The target is holo-[acyl-carrier-protein] synthase from Deferribacter.

Target sequence: MLGCDIIEISRIKKAYLKYGEKFLDKILSNTEKKIFMEKEGSKYFYLAGRFAAKEAVVKCEDKKILSYTNIEILNSKTGKPFVKIKGVVRDDLKISISHSKDYAIAVCAKL

Starting nanobody, numbered sequentially along the chain: QVQLQESGGGLVQPGGSLRLSCAASGRTSSRDAMSWFRQAPGKEREFVAVALRTDLLTFYADSVQGRFTVSRDDAKNTVYLQMNSLKPEDTAVYYCAIGYDLGSFDNPDYWGQGTQVTVSA

Here is the predicted structure of the unmutated complex.
Amino acid sequence: MLGCDIIEISRIKKAYLKYGEKFLDKILSNTEKKIFMEKEGSKYFYLAGRFAAKEAVVKCEDKKILSYTNIEILNSKTGKPFVKIKGVVRDDLKISISHSKDYAIAVCAKL
Amino acid sequence: QVQLQESGGGLVQPGGSLRLSCAASGRTSSRDAMSWFRQAPGKEREFVAVALRTDLLTFYADSVQGRFTVSRDDAKNTVYLQMNSLKPEDTAVYYCAIGYDLGSFDNPDYWGQGTQVTVSA
Repeated sequence: MLGCDIIEISRIKKAYLKYGEKFLDKILSNTEKKIFMEKEGSKYFYLAGRFAAKEAVVKCEDKKILSYTNIEILNSKTGKPFVKIKGVVRDDLKISISHSKDYAIAVCAKL
Repeated sequence: QVQLQESGGGLVQPGGSLRLSCAASGRTSSRDAMSWFRQAPGKEREFVAVALRTDLLTFYADSVQGRFTVSRDDAKNTVYLQMNSLKPEDTAVYYCAIGYDLGSFDNPDYWGQGTQVTVSA
């Protein structure tokens, strides 16, 4: 099963500037929000990447997901992204995130 | 070309409820932002609610938060606004609107004709 998503980083920035913390609360877990708040020049790349990754997971997962905050996209010690759903690591879900200047794209594969 | 048709408006007592519907026809996408605006006599049109892509990502004006719920049925290309605990200040013409993707909710690309909601004793 595959899922993917692409998003304009400027669209994410616009939504964040409009809704502030309410936007983050709909998308990011508390752990991810802490990471976002520590960033400066790359925070919109991070936010757009996480949004695209969570959309890709939603498209890839057979079960209905009721909240983006139940999906956590975190990095291992080697820097590779991994997926938690409701606190449980999902080794069966492989995720990859890439950016250009204007876009974030993510792919999710369920193996 | 997208056409939008609102329905479900009417006269209701304070504290009452209404459910507005807006059917979209023509070229639409499941990624569209589907939103509601309202305009009271003598006032500028104001944002009410939006469903960005899905029901998972919804936002509301402070004045309606907790009372109104936006939802969408993408199979029917329809957006809904459930309005509970209605107040006289909710009296307005309600417009549905569609914009492309996350960034279009403030400047929608297509507008409906509007439906009147009147809240009075």

All structures and binding effects here are computed rather than measured, and await testing at the bench.

The first mutant is L56G, in the binder's CDR2, where Leu56 rests against target Leu66 and Tyr68. Its predicted annotation is strongly affinity-reducing. The mutant cannot be placed reliably on the target. Glycine removes a hydrophobic side chain and loosens the backbone, and either could unsettle the loop.

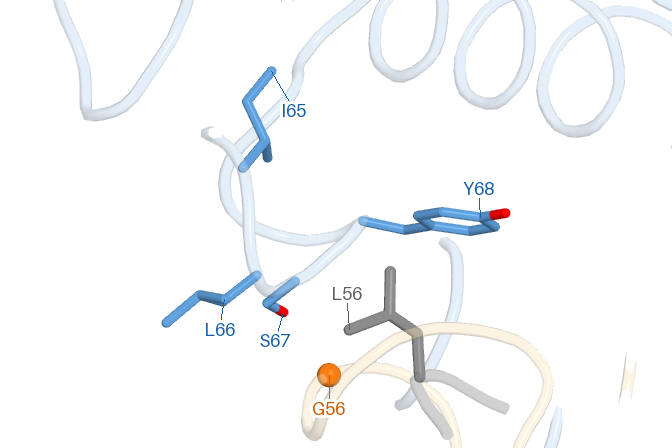
L56G beside target Ile65, Leu66, Ser67 and Tyr68, with the old side chain gray, the new one orange and target residues blue. Here and below, any dashes link polar atoms that lie close in one sampled model; a bond that most other predictions lack is treated as absent in the text.

L52I/S104D changes CDR2 Leu52, which has no stable contact, and CDR3 Ser104, which grazes target Arg11. The computed outcome for target engagement is an improvement, and this becomes the baseline. Ile52 also stays clear of the target, while Asp104 brushes target Lys14. An acid may suit this basic helix, though the pair alone cannot show which change helps.

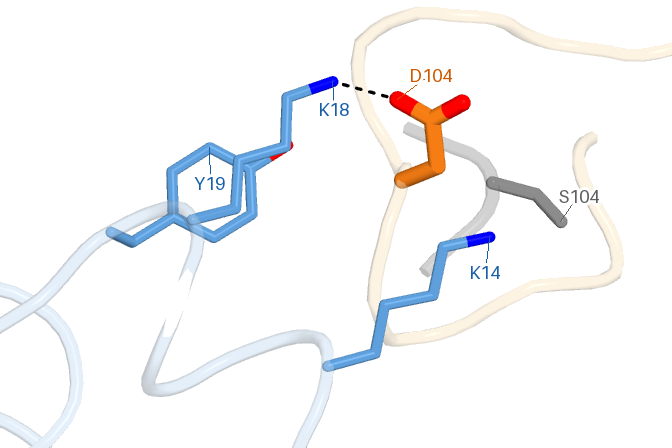
S104D near target Lys14, Lys18 and Tyr19, with the old binder overlaid on the new pose.

G103R/D106Y alters two CDR3 residues: Gly103 lies lightly against target Arg11, Lys14, Ala15 and Lys18, and Asp106 forms a salt bridge with that lysine. As modelled, the pair is a large loss for binding. No trustworthy complex emerges. Adding a bulky cation and removing an acid probably both work against so positive a surface.

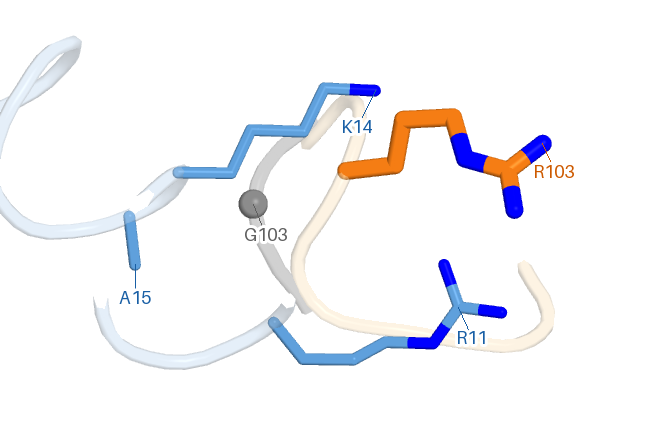
G103R near target Arg11, Lys14 and Ala15, with the mutant overlaid on the earlier pose.

L56A shortens the binder leucine, which in this baseline touches target Val58, Leu66 and Tyr68. The change is expected to lower affinity. Ala56 reaches only the tyrosine, suggesting that a methyl group is too small to cover this hydrophobic patch.

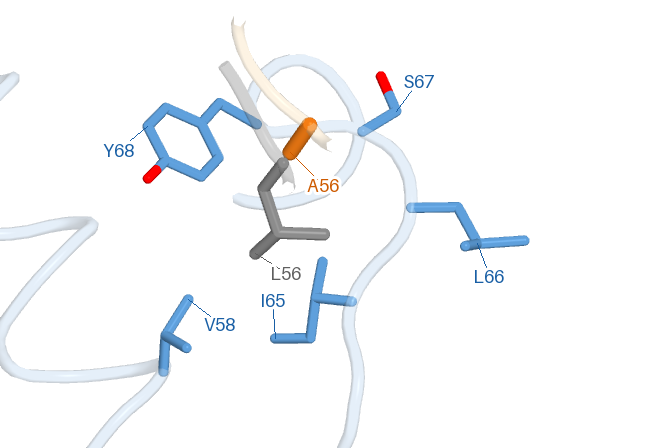
L56A beside target Val58, Ile65, Leu66, Ser67 and Tyr68.

D104S reverts binder Asp104, which skims target Lys14, while keeping Ile52. It is annotated as affinity-reducing in the prediction. Ser104 grazes target Arg11, and binder Leu56 loses target Val58, although binder Asp101 and Phe105 gain contacts. This isolates the aspartate as useful, perhaps through general attraction to the nearby positive charges.

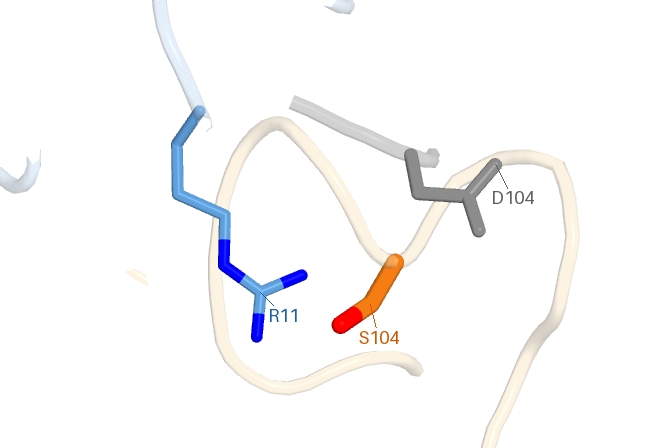
D104S near target Arg11, with the old binder overlaid on the new pose.

D101Y replaces a CDR3 acid in glancing contact with target Arg11. The predicted result for engagement is a loss. Tyr101 finds no lasting partner, and binder Arg53 loses its hold on target Asp5 and Phe51. Removing the negative charge may disturb how the whole binder sits.

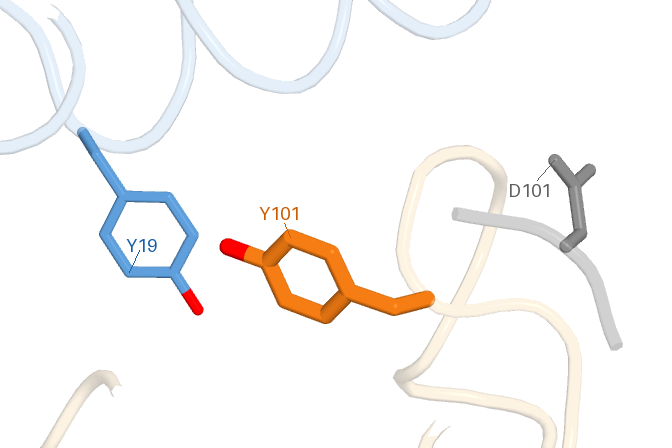
D101Y near target Tyr19, with the old binder overlaid on the new pose.

R53W changes CDR2 Arg53, which pairs with target Asp5 and leans on target Phe51. On the modelled evidence it is a gain for binding, and it joins the baseline. The pose shifts, and Trp53 nestles among target Ile7, Arg11, Ile12, Ala15, Phe23 and Phe51. Binder Leu57 adds contacts with target Phe23 and Ile27, and binder Arg31 gains a backbone hydrogen bond to target Arg11. Filling this largely nonpolar pocket with an indole appears to be worth more than the old salt bridge.

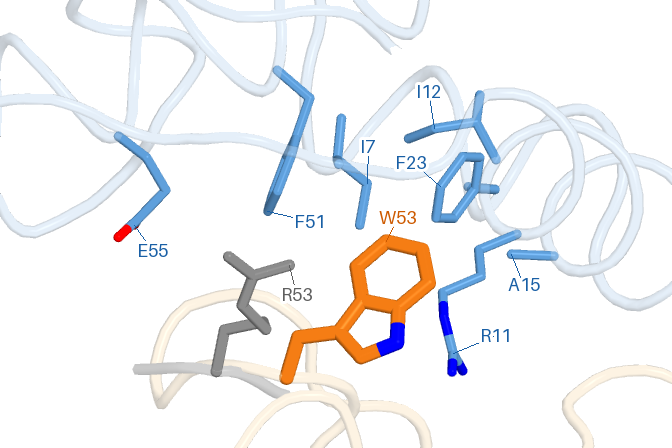
R53W among target Ile7, Arg11, Ile12, Ala15, Phe23, Phe51 and Glu55.

In R31F/T54S, the outgoing CDR1 Arg31 bridges to target Asp5, hydrogen-bonds to the Ile6 backbone, touches Ile7 and makes the backbone bond to Arg11. CDR2 Thr54 contacts target Glu55 and hydrogen-bonds to Tyr68. The pair is expected to weaken affinity. Phe31 holds no contact, Ser54 keeps only the hydrogen bond, and binder Trp53 loses target Ile7. The lost arginine network is a likely cause, but the serine may contribute.

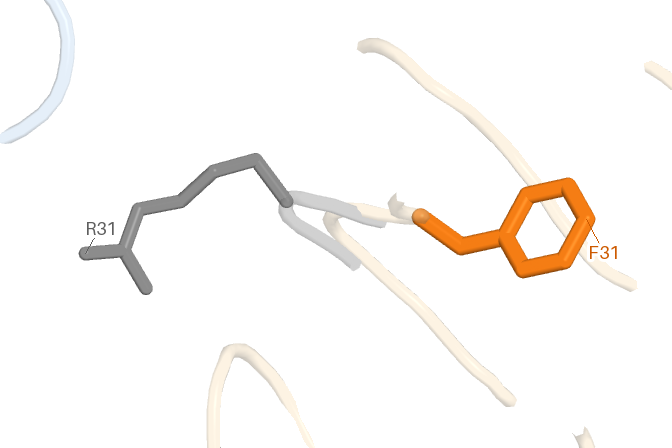
R31F with the old binder overlaid on the new pose, and no target residue close enough to draw.

L56G is now made alongside Trp53, with binder Leu56 again lying on target Leu66 and Tyr68. The computed annotation is strongly affinity-reducing. The model cannot settle on a pose, so the filled pocket apparently does not make up for the missing leucine.

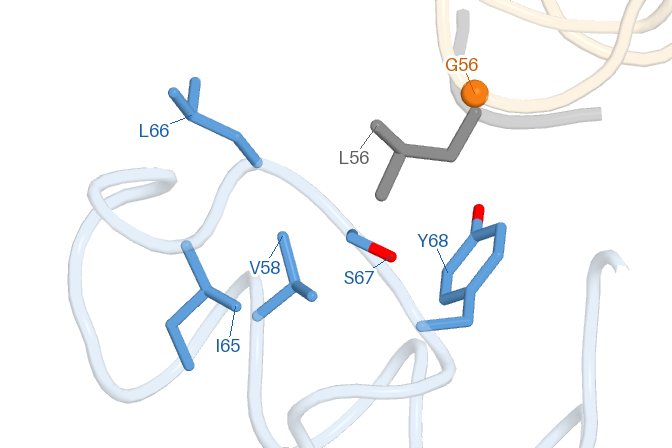
L56G beside target Val58, Ile65, Leu66, Ser67 and Tyr68.

L57V/D101W changes CDR2 Leu57, which sits against target Phe23, Lys26, Ile27, Phe51 and Tyr68, and binder Asp101, now paired with target Lys14. The modelled outcome for engagement is a large loss. The binder's placement becomes uncertain. Valine may fall short of the hydrophobic surface while tryptophan gives up a charge pair, and the two effects cannot be separated.

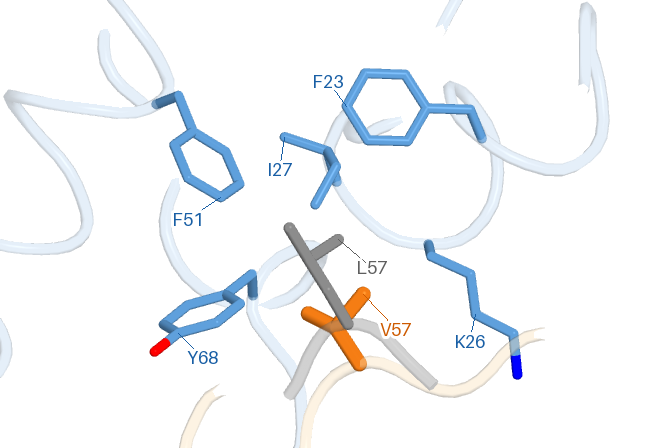
L57V among target Phe23, Lys26, Ile27, Phe51 and Tyr68.

D104S is made on the current baseline, where binder Asp104 has no persistent contact. By prediction, it is a loss for binding. Ser104 makes no contact either, and binder Leu102 picks up target Ala15. The contacts do not explain the result, though longer-range attraction to the basic helix would fit both reversions.

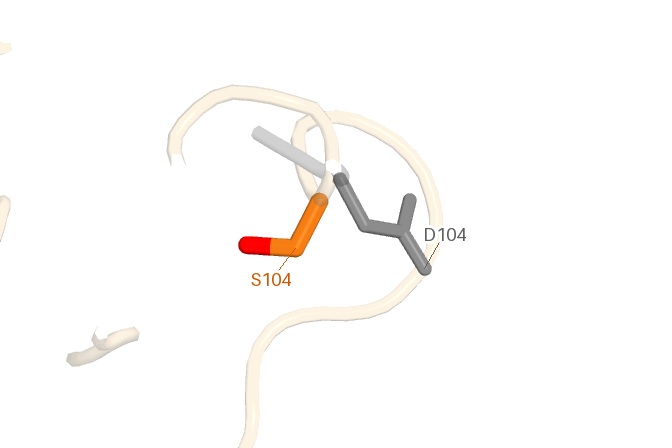
D104S, with no target residue close enough to draw.

I52L restores the binder's original leucine in place of Ile52, which now touches target Tyr19. The change is expected to raise affinity and is carried into the baseline. Leu52 only brushes target Ala15 and Phe23, and binder Asp101 loses its bridge to target Lys14. These contacts offer no clear reason, but leucine's shape may fit better next to Trp53.

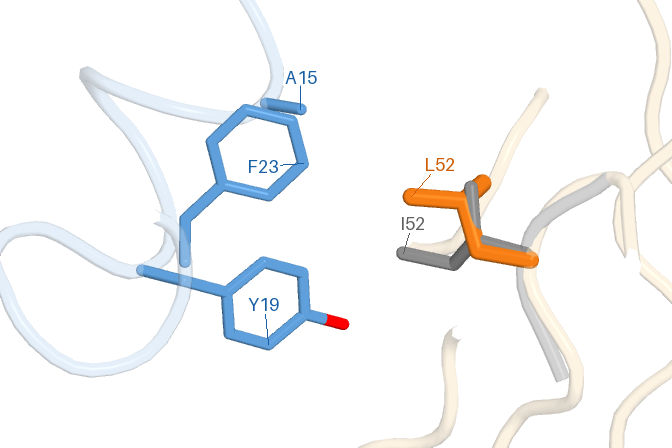
I52L near target Ala15, Tyr19 and Phe23.

R31S/L57F changes binder Arg31, which engages target Asp5, Ile6, Ile7 and Arg11 while lying near the like-charged Lys59. It also changes binder Leu57, set against target Phe23, Lys26, Ile27 and Phe51. The pair's predicted annotation is strongly affinity-reducing. No dependable pose is found. Serine probably cannot reach the arginine's partners, and phenylalanine may crowd the leucine's site.

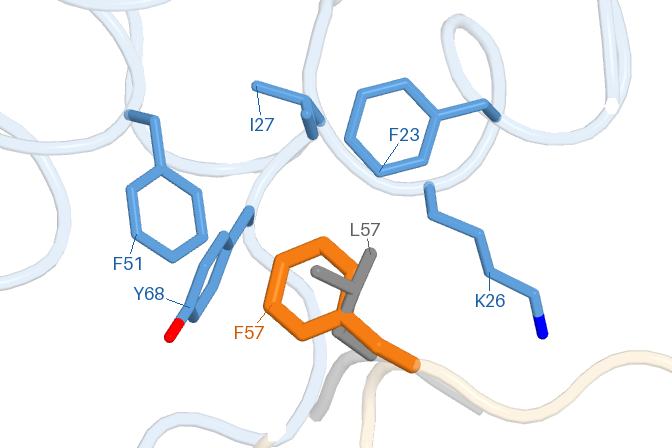
L57F among target Phe23, Lys26, Ile27, Phe51 and Tyr68.

R31F/D106E swaps out the same arginine, along with binder Asp106, the salt-bridge partner of target Lys18. The computed outcome for engagement is a loss. Phe31 keeps target Ile7 and the backbone bond to Arg11, but not the polar links to Asp5 and Ile6. Glu106 only grazes the lysine, which suggests that an acid's length matters here as well as its charge.

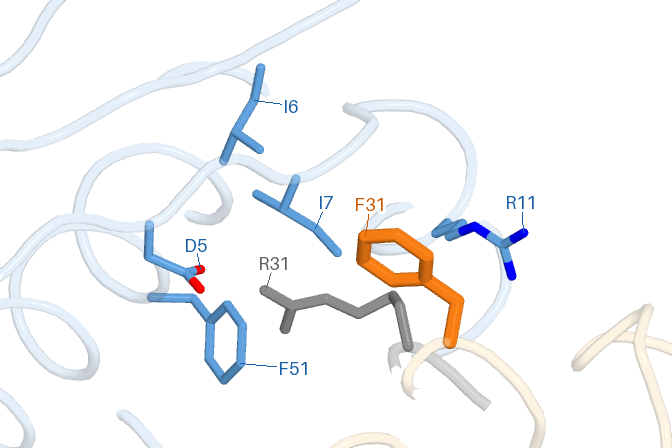
R31F near target Asp5, Ile6, Ile7, Arg11 and Phe51.

L52N/L56F changes binder Leu52, in light contact with target Ala15 and Phe23, and binder Leu56, on target Val58, Leu66 and Tyr68. In the model, this is a large loss for binding. Asn52 falls out of contact, Phe56 trades target Val58 for Ser67, and binder Trp53 loses target Ile7 and Arg11. A polar neighbor or an oversized ring may be unseating the tryptophan.

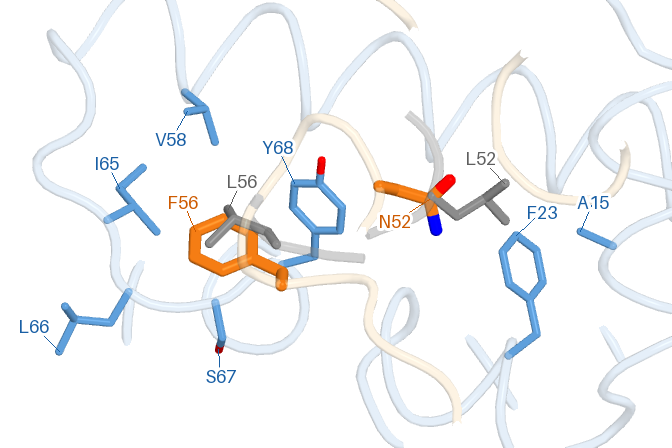
L52N/L56F with target Ala15, Phe23, Val58, Ile65, Leu66, Ser67 and Tyr68.

L52S/L56N puts polar residues in place of the same two leucines, which face those same target residues. It is expected to lower affinity sharply. The prediction gives no reliable arrangement of the two proteins, plausibly because neither new side chain suits its nonpolar surroundings.

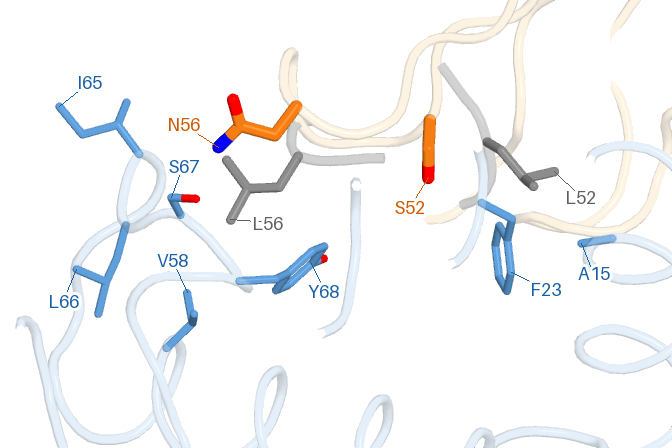
L52S/L56N with target Ala15, Phe23, Val58, Ile65, Leu66, Ser67 and Tyr68.

R31I/F105Y changes binder Arg31, with its network around target Asp5, and CDR3 Phe105, which lies on target Lys18 and Tyr19. The modelled annotation is strongly affinity-reducing. Tyr105 keeps both neighbors, whereas Ile31 has no firm contact and binder Leu57 loses target Phe51. This points toward the missing arginine without clearing the tyrosine.

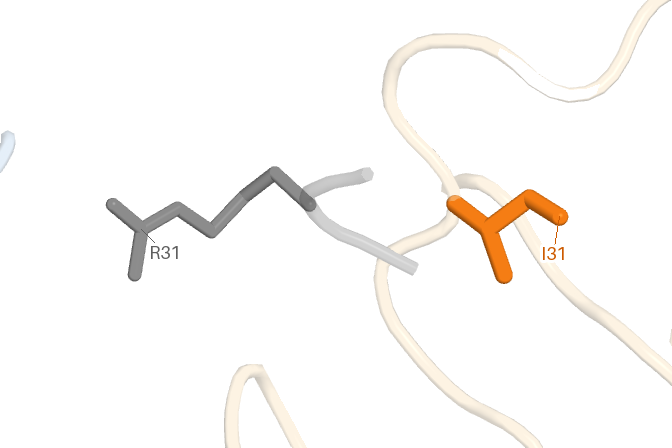
R31I with the old binder overlaid on the new pose, and no target residue close enough to draw.

L52F/D101M changes binder Leu52, at the edge of target Ala15 and Phe23, and binder Asp101, now bridged to target Arg11. The predicted outcome for engagement is a large loss. Phe52 presses on target Ala15 and Tyr19, Met101 merely skims target Arg11 and Lys14, and binder Thr58 loses its hydrogen bond to target Lys26. The added packing seems unable to offset the lost polar contacts, and the ring itself may crowd the site.

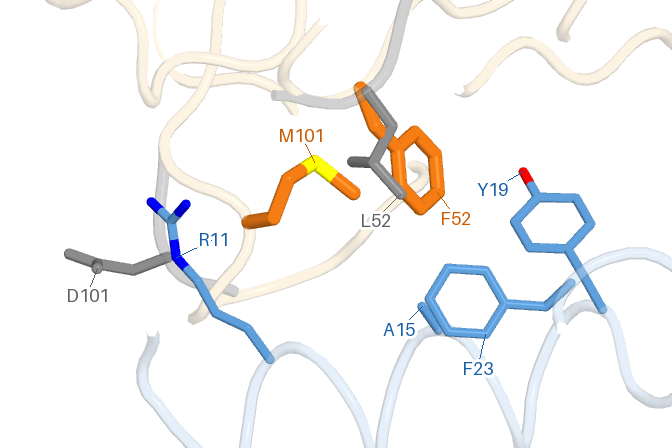
L52F/D101M near target Arg11, Ala15, Tyr19 and Phe23.

The best design overall is R53W/S104D, with position 52 back at leucine. It is predicted to bind far better than the start, though its modelled interface is only moderately certain.

Final sequence: QVQLQESGGGLVQPGGSLRLSCAASGRTSSRDAMSWFRQAPGKEREFVAVALWTDLLTFYADSVQGRFTVSRDDAKNTVYLQMNSLKPEDTAVYYCAIGYDLGDFDNPDYWGQGTQVTVSA

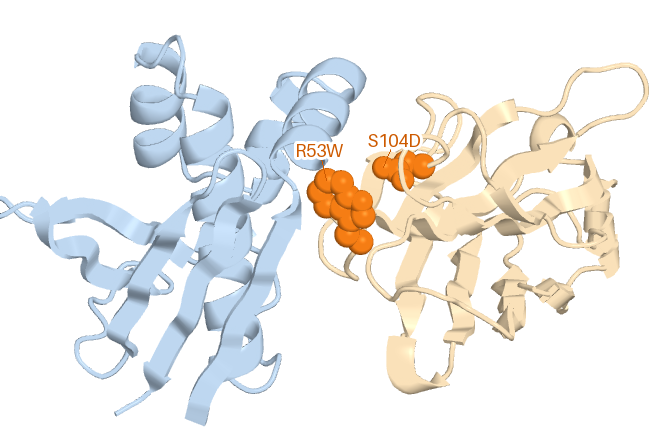
The whole final complex, with the target pale blue, the binder pale orange and the side chains of R53W/S104D as orange spheres.

Against this target, the predictions favor a hydrophobic CDR2 flanked by well-matched charges. Binder Trp53 fills the pocket around target Ile7, Ile12, Phe23 and Phe51, with leucine preferred next door at 52. Binder Leu56 covers target Val58, Leu66 and Tyr68, and binder Leu57 meets target Phe23, Ile27 and Phe51. The binder's aromatic Phe59 and Phe105 both rest on target Tyr19, while its Thr54 and Thr58 hydrogen-bond to target Tyr68 and Lys26.

The target's basic residues favor short acids: binder Asp101 and Asp104 pair with Arg11, Asp106 with Lys18, and framework Asp62 with Lys22. Target Asp5 and the Ile6 backbone favor a long cationic hydrogen-bond donor, supplied by binder Arg31.

The predictions argue most directly against shrinking binder Leu56 or removing the acids at 101 and 104. Replacing binder Arg31, Leu57 or Asp106, putting a cation at 103, or making 52 and 56 polar or aromatic also looks unfavorable, though that evidence comes only from paired changes.